Target, a transport-associated OB type 2 domain-containing protein from Vibrio: MPSFPKTSHSWTVISPRLGLKVIDKSLLEAKQTGVPHDIWNDLFPNLTLETGEKITWSALSINNEEKSIVIEVTKSGRARVNHLPISSNLNIGDTIAFYFGDGLIKIFEWQ

Starting binder, a nanobody (VHH): QLQLVESGGGLVQAGGSLRLSCTASGSTGPMGWFRQGPGKEREFVAVINVQNGMEMYVDSVKGRFTISRDNAKNTLYLQMNSLKSEDTAVYYCAANTPANDVKIYWGKGTRVTVSS

Backbone model:
Amino acid sequence: MPSFPKTSHSWTVISPRLGLKVIDKSLLEAKQTGVPHDIWNDLFPNLTLETGEKITWSALSINNEEKSIVIEVTKSGRARVNHLPISSNLNIGDTIAFYFGDGLIKIFEWQ
Amino acid sequence: QLQLVESGGGLVQAGGSLRLSCTASGSTGPMGWFRQGPGKEREFVAVINVQNGMEMYVDSVKGRFTISRDNAKNTLYLQMNSLKSEDTAVYYCAANTPANDVKIYWGKGTRVTVSS
């Protein structure tokens, strides 16, 4: 069984479905984050997407506002979460937590 | 090194209540509770951001568990009501330091057993 914590790029998975992400410029500006291949099943244990496939989930922002988000595997095979309801009052280098519930992502400040 | 010491675990009948405590040896950033049931991975239960008071819970405990913090005592609490056998686990306190640090400090855990 894989042990936690598991670190991949700017993610640290601390338990199933719960990942810490260090905020970078792309996340703040483009409201998106890549999800490394090696932690996909840790964060999304019940979700399989084919190359080029997209699905819509909900996300609760840090302010408890519900928005639609898009989870995809691009044509190049990269996994991403798009349209994240991330406010501009966060800073590069801050850490946020994502809880990837089925159909609903919860986002909160981790520090 | 941040030290975290949990207490308050025990044996309780289904429908009962327990309050867990976790005392930190120094300043913390966000703090949370995690649990590990028999043969399972450690899973998220609740977290509180100590700066803005935001609380997040796993869906299975929402409405039954309440996370809270006493800053003067440097102590995190988890009030667990309407306990179910599925809540049986070792409960771990977890925290970061106040710096932007992804390092997670864990307590040694306190056992909660819910009998039917």
């Amino acid at each position: 069984m894989p042990s936690f914590p598991k670190t991949s790029h700017s993610w640290t998975v601390i338990s199933p479905r719960l990942g810490l992400k260090v905020i970078d410029k792309s996340l703040l500006e483009a409201k998106q984050t890549g999800v490394p291949h090696d932690i996909w099943n840790d964060l999304f244990p019940n979700l399989t997407l084919e190359t080029g496939e997209k699905i819509t989930w909900s996300a609760l922002s840090i302010n408890n506002e519900e928005k639609s988000i898009v989870i995809e595997v691009t044509k190049s095979g990269r996994a991403r979460v798009n349209h994240l309801p991330i406010s501009s009052n966060l800073n590069i280098g801050d850490t946020i937590a994502f809880y990837f519930g089925d159909g609903l992502i919860k986002i909160f400040e981790w520090q | 090194q941040l030290q975290l010491v949990e207490s308050g675990g025990g044996l309780v009948q289904a429908g009962g209540s327990l309050r867990l405590s976790c005392t930190a040896s120094g300043s913390t950033g966000p703090m949370g509770w995690f649990r590990q049931g028999p043969g399972k991975e450690r899973e998220f239960v609740a977290v509180i951001n100590v700066q803005n008071g935001m609380e997040m819970y796993v869906d299975s405990v929402k409405g039954r568990f309440t996370i809270s913090r006493d800053n003067a005592k440097n102590t995190l609490y988890l009030q667990m009501n309407s306990l179910k056998s599925e809540d049986t686990a070792v409960y771990y306190c977890a925290a970061n330091t106040p710096a932007n640090d992804v390092k997670i400090y864990w307590g040694k855990g306190t056992r909660v057993t819910v009998s039917s």

The site consists mainly of target strands bearing Ile14, Leu18, Tyr99, Lys106, Phe108 and Glu109, together with loop residues that include the target's terminal Trp110 and Gln111. Numbering is sequential along each chain and follows no antibody scheme. Residues belong to the binder unless identified as the target's. All structures and all effects on binding are computed, not measured. Each mutant is made from, and compared with, the running best, which is initially the starting binder.

The first mutant carries N49D, at an asparagine that hydrogen-bonds to the backbone of target Glu109. It is predicted to bind more loosely than the running best and is set aside. The model cannot place this mutant reliably, so its contacts are unknown. Aspartate lacks the amide hydrogen-bond donor and would bring a negative charge near target Glu109, either of which could be unfavorable.

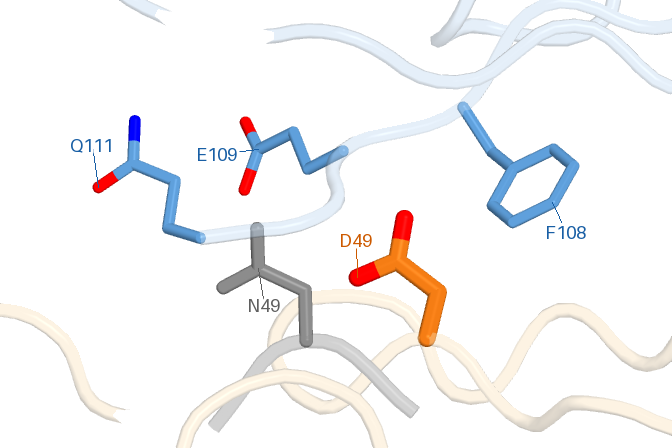
N49D with target Phe108, Glu109 and Gln111, showing the old side chain in gray, the new one in orange and the target residues in blue. Throughout, dashed lines are the polar contacts of just the one model drawn; a bond that most other predictions lack is treated as absent in the text.

M56Y replaces a methionine lying against target Lys106 and Phe108. The prediction is weakened binding, and Met56 stays. No dependable bound arrangement emerges, so there are no new contacts to explain the loss.

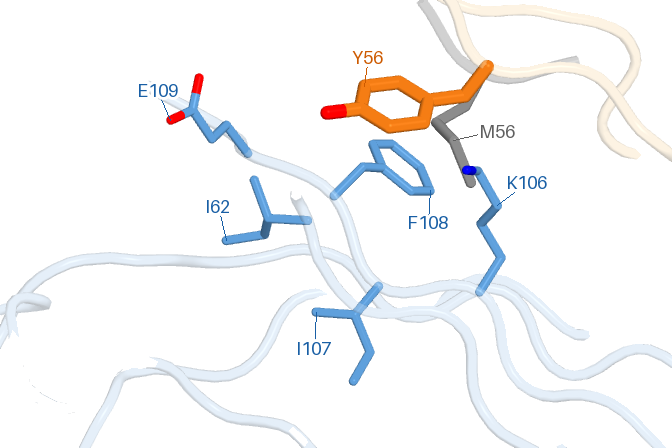
M56Y with target residues including Lys106, Phe108 and Glu109.

M54S shortens another methionine that rests on target Phe108. According to the structural model, the replacement increases binding, and this mutant becomes the running best. Ser54 still meets target Phe108, and Asn49 now reaches the same ring. A long hydrophobic chain appears unnecessary here, and a small residue may let its neighbors settle closer.

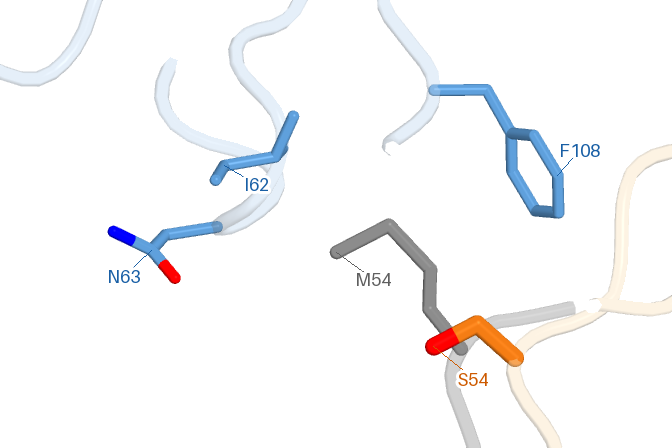
M54S with target Ile62, Asn63 and Phe108.

M56L and D101L are made together. In the running best, Met56 contacts target Tyr99 and Phe108, while Asp101 hydrogen-bonds to target Thr95, touches target Gln111 and bonds through its backbone to target Trp110. Following these replacements, the complex shows improved predicted binding, and both are carried forward. Leu56 spans target Tyr99, Lys106 and Phe108. Leu101 gives up the bond to target Thr95, but keeps the backbone bond and lies against target Trp110. Elsewhere, Glu41 meets target Phe4, Asn49 meets target Gln111, and the Phe44 backbone bonds to target Ser15. Better nonpolar packing is a plausible cause, though neither replacement can be credited alone.

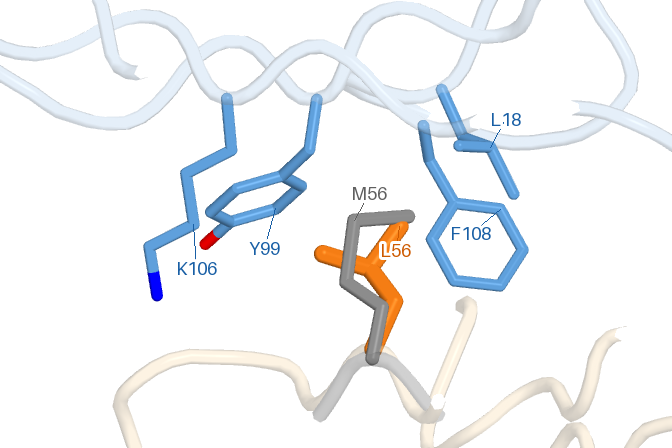
M56L with target Leu18, Tyr99, Lys106 and Phe108.

Q51Y puts an aromatic ring in place of a glutamine that contacts target Gln111. The resulting mutant is predicted to be a far looser binder and is not kept. Tyr51 still touches target Gln111, but that residue loses its contact with Asn49 and its main-chain hydrogen bond with Val50. Asp59 also parts from target Tyr99. The bulky ring probably disturbs the seating of the target's terminus.

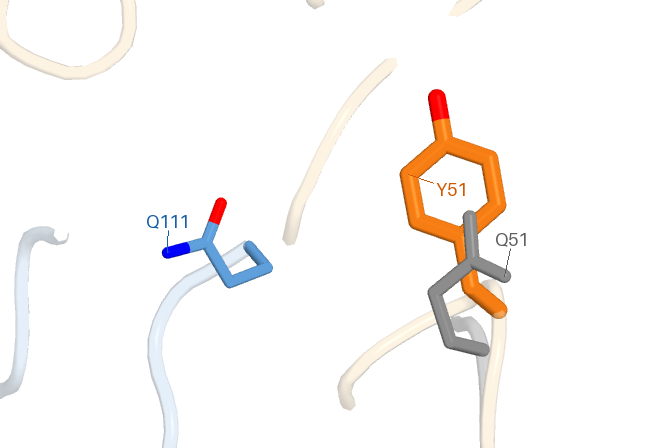
Q51Y beside target Gln111.

The next mutant pairs Q51Y with E55F, altering both the glutamine on target Gln111 and a glutamate that only grazes target Phe108. Computed binding is greatly weakened, and neither replacement is retained. Tyr51 and Phe55 make much the same contacts as their predecessors. Asn52 gains a hydrogen bond to target Glu109 and Leu101 reaches target Gln111, but Asn49 and Val50 again lose their hold on that terminal residue, and Ser54 leaves target Phe108. Since Q51Y alone gives a large loss, it may account for this one too.

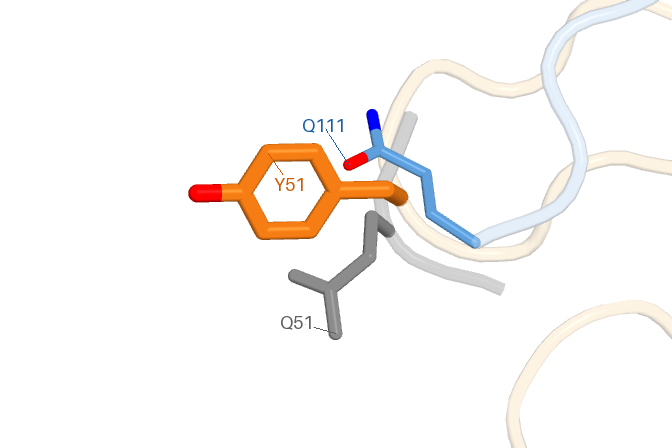
Q51Y in the double mutant, beside target Gln111.

N49R is combined with L56V. Asn49 touches target Phe108 and Gln111 and bonds to the backbone of target Glu109, while Leu56 covers target Tyr99, Lys106 and Phe108. In the model, the pair sharply decreases binding and is dropped. Arg49 keeps the backbone bond and adds a salt bridge to target Glu109, yet Val50 and Gln51 lose target Gln111, and Val56 falls short of target Tyr99. The new charge pair apparently cannot offset a poorer fit, although each replacement's share is unresolved.

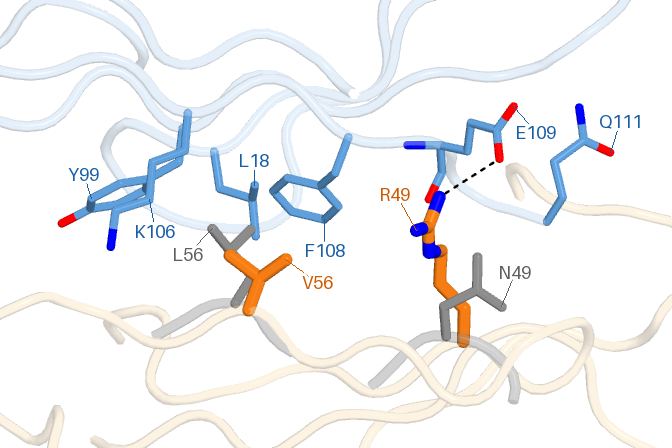
N49R and L56V with target Leu18, Tyr99, Lys106, Phe108, Glu109 and Gln111.

N96S trims an asparagine that, in the running best, only brushes target Trp110. With this replacement the modelled complex shows improved binding, and Ser96 joins the running best. Its contact with the tryptophan is just as marginal, while Val102 gains target Leu20 and Leu56 loses target Tyr99. The direct contacts do not explain the gain; the smaller residue may allow the loop carrying Val102 to sit more favorably.

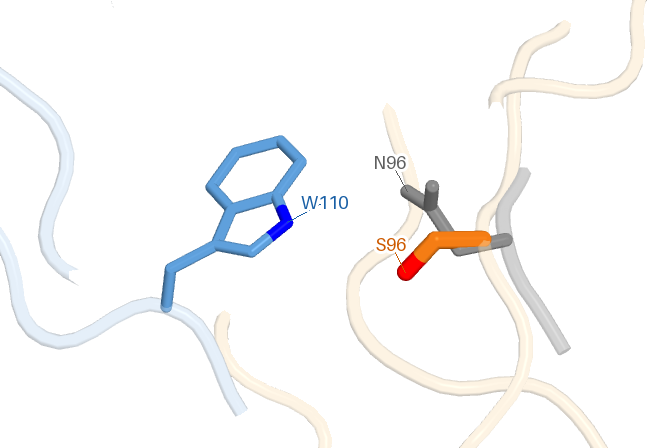
N96S beside target Trp110.

P30I and N49L replace a proline resting on target Trp110 and Gln111 and the asparagine that engages target Phe108, Glu109 and Gln111. This binder is expected to be much looser than the running best, which stands. It has no trustworthy modelled placement. Losing the proline's rigidity or the asparagine's hydrogen bond could contribute, but the two effects cannot be separated.

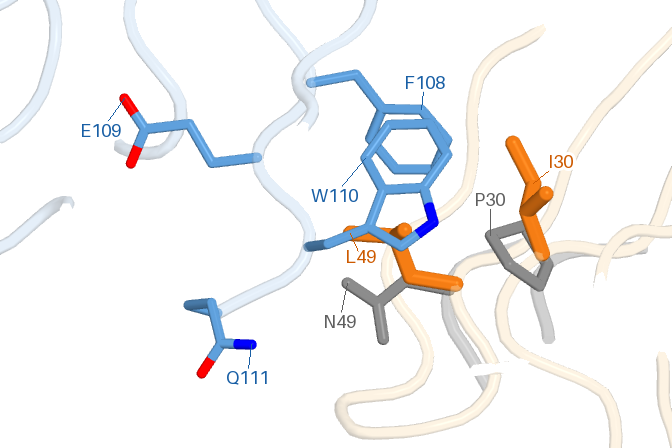
P30I and N49L with target Phe108, Glu109, Trp110 and Gln111.

S54V introduces a branched, nonpolar side chain where serine meets target Phe108. The predicted result is weaker binding, so Ser54 remains. Val54 touches the same ring and no other contact changes, leaving the loss unexplained by contacts. The position may be partly exposed to water and better suited to a polar group.

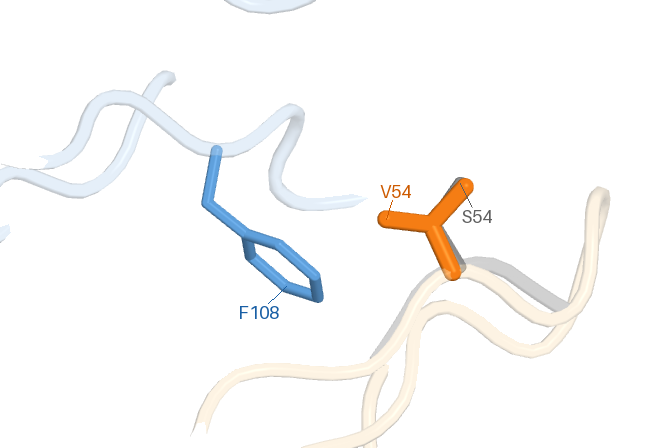
S54V beside target Phe108.

S54F exchanges the same serine, on target Phe108, for an aromatic residue. According to the model, this decreases binding, and it is not adopted. Phe54 contacts the target ring and Leu101 gains target Gln111, but Asn49 loses its packing on target Phe108 and Gln111, and the Val50 main-chain bond disappears. Bulk at position 54 seems to come at its neighbors' expense.

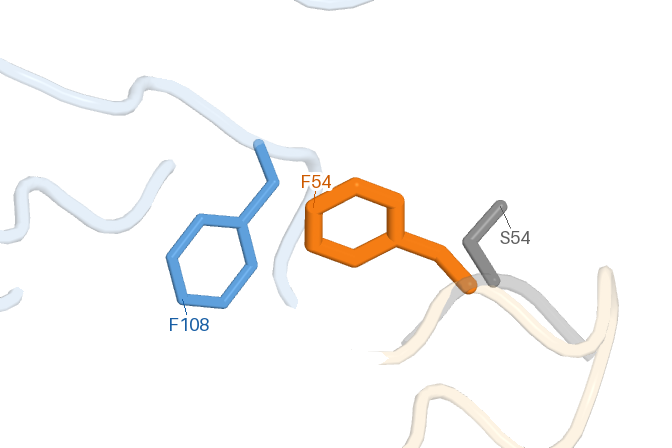
S54F beside target Phe108.

N49L is next paired with S96N, which restores the starting residue. Asn49 bonds to the backbone of target Glu109 and touches target Phe108 and Gln111; Ser96 skims target Trp110. After both replacements, predicted binding is severely impaired, and the running best is unchanged. Leu49 lies on target Phe108 and Trp110 without the backbone bond, and Asn96 hydrogen-bonds to target Trp110. Val47 and Ser54 lose target Phe108, and Val58 loses target Tyr99. Undoing N96S probably costs something, and leucine's lack of a polar group may add to it.

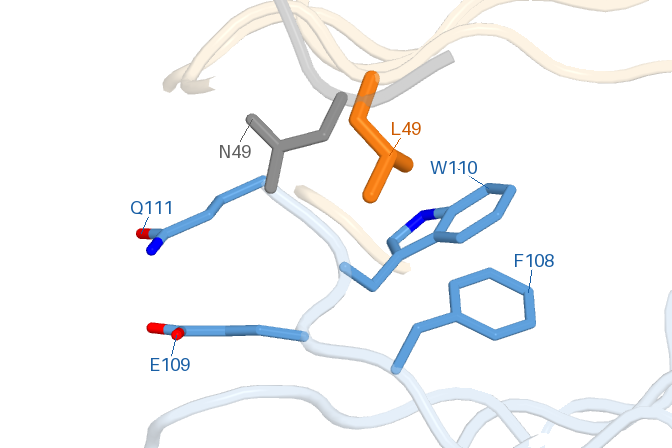
N49L with target Phe108, Glu109, Trp110 and Gln111.

Q51D and I104V shorten side chains that contact target Gln111 and Ile14, respectively. The mutant is computed to be a looser binder and is discarded. Val104 still reaches target Ile14, whereas Asp51 makes only faint contact with target Gln111. Reduced packing at either position, or the added charge, could be responsible.

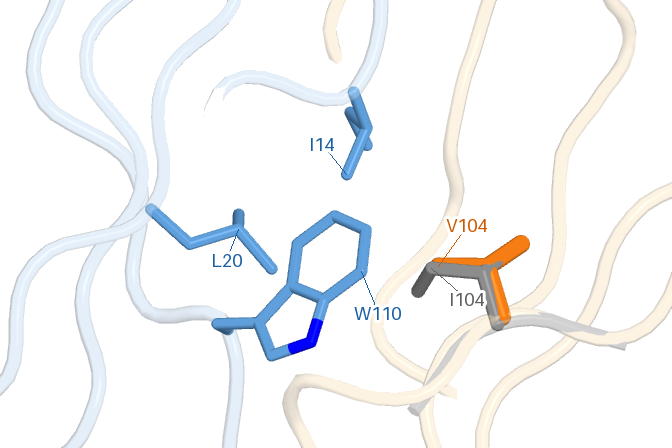
I104V with target Ile14, Leu20 and Trp110.

L56F enlarges a leucine that now sits against target Lys106 and Phe108. Predicted binding is essentially unchanged, and Leu56 is retained. Phe56 keeps both contacts and adds target Tyr99, while gains and losses elsewhere, mostly around Asn49, appear to balance. A ring can therefore be accommodated, suggesting that the earlier tyrosine result reflects its hydroxyl group or the different sequence background.

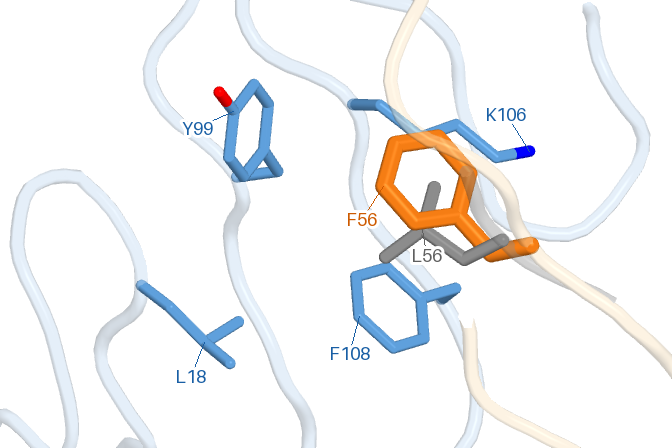
L56F with target Leu18, Tyr99, Lys106 and Phe108.

S54N places an amide where serine contacts target Phe108. The model indicates that this leaves binding about the same, and Ser54 stays. Asn54 scarcely reaches the ring. Since methionine, valine and phenylalanine all contact it yet rank below serine, a compact polar residue seems to matter more here than packing.

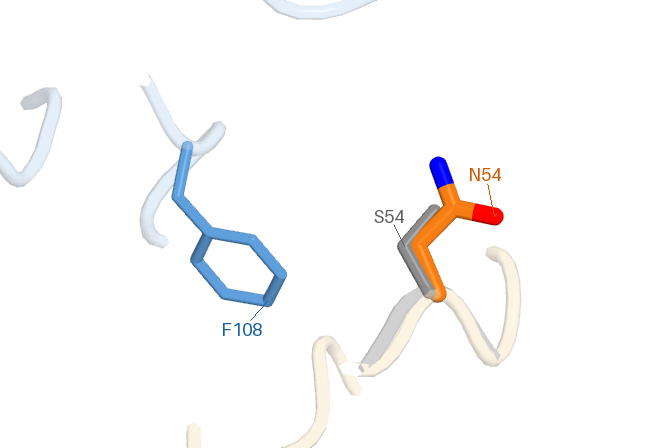
S54N beside target Phe108.

P30N removes the proline ring that lies against target Trp110 and Gln111. Following the replacement, the complex shows impaired predicted binding, so Pro30 is kept. Asn30 preserves both contacts and adds hydrogen bonds to the backbone of target Glu109 and Gln111. However, Asn49 and Val50 lose their links to target Gln111. The new bonds may hold the terminus in a less favorable position, or the binder loop may become more flexible.

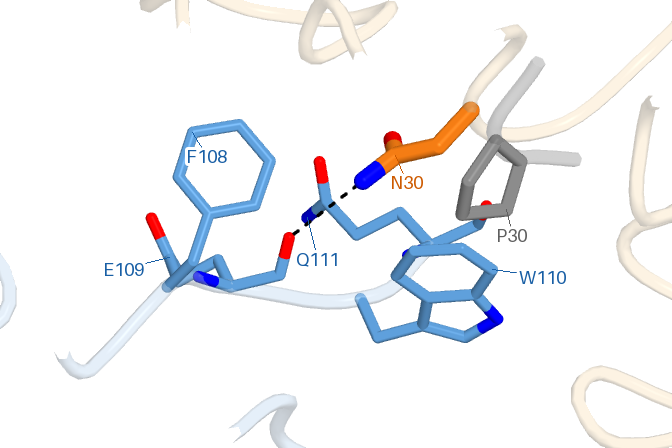
P30N with target Phe108, Glu109, Trp110 and Gln111.

N49H substitutes an imidazole for the amide that bonds to the backbone of target Glu109 and touches target Phe108 and Gln111. The resulting binder is predicted to be looser and is not carried forward. His49 contacts target Glu109 and Gln111 without that hydrogen bond, and Val50 and Gln51 disengage from target Gln111. The ring probably cannot reproduce asparagine's bonding geometry in the available space.

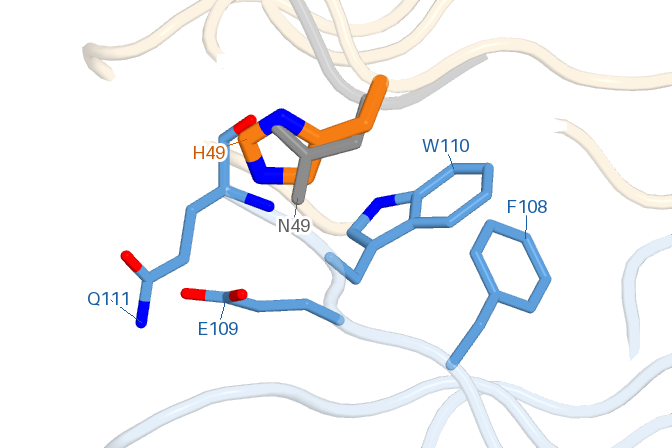
N49H with target Phe108, Glu109, Trp110 and Gln111.

P30H and L56V alter the proline on target Trp110 and Gln111 and the leucine on target Lys106 and Phe108. The prediction is much weaker binding, and both are rejected. His30 keeps the proline's contacts and bonds to the backbone of target Glu109 and Gln111, while Asn49 loses its own backbone bond and its contact with target Phe108. Val56 retains only target Phe108, although the Tyr57 backbone now bonds to target Lys106. Histidine may compete with Asn49 and valine may be too short, but neither is tested alone.

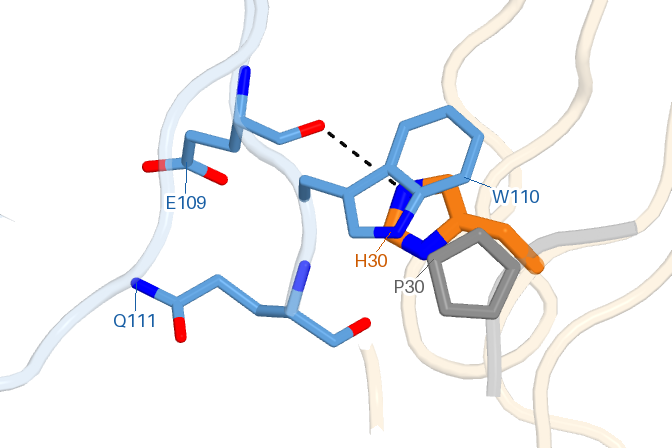
P30H with target Glu109, Trp110 and Gln111.

The best design overall carries M54S, M56L, N96S and D101L. It is predicted to bind far better than the starting binder, and its interface is modelled with confidence.

Final binder: QLQLVESGGGLVQAGGSLRLSCTASGSTGPMGWFRQGPGKEREFVAVINVQNGSELYVDSVKGRFTISRDNAKNTLYLQMNSLKSEDTAVYYCAASTPANLVKIYWGKGTRVTVSS

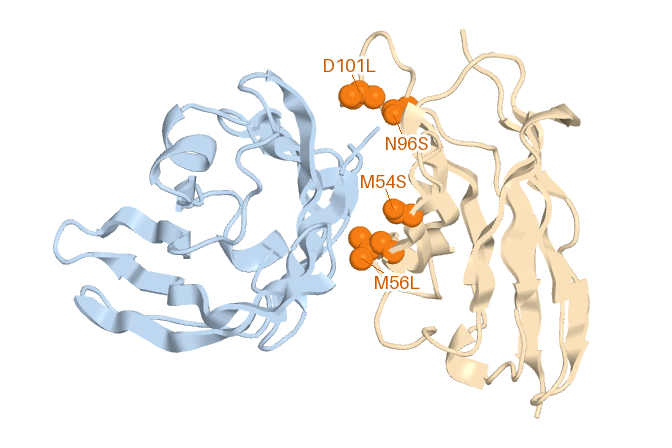
The whole final complex, with the target in pale blue, the binder in pale orange and the side chains that differ from the start as orange spheres.

The predictions favor a binder that fits closely around the target's terminal segment, Phe108 to Gln111. Asn49 supplies a compact, neutral hydrogen-bonding group for the target backbone, Pro30 a rigid surface against target Trp110 and Gln111, and Val50 and Gln51 a main-chain bond and a side-chain contact to target Gln111. Position 54 is best small and polar, and position 96 prefers serine to asparagine. Leucine and phenylalanine serve about equally at 56, and Leu101 on target Trp110 is favored, at least when introduced with Leu56. Phe34, Phe44, Val47, Val58, Val102 and Ile104 cover the nonpolar face, and Asp59 pairs with target Lys106, although none of these is varied alone.

The predictions disfavor hydrophobic residues at 54, tyrosine at 51 or 56, and every tested mutant that replaces Pro30 or Asn49. An added hydrogen bond or salt bridge is not expected to help when it displaces the existing contacts with the target's terminus.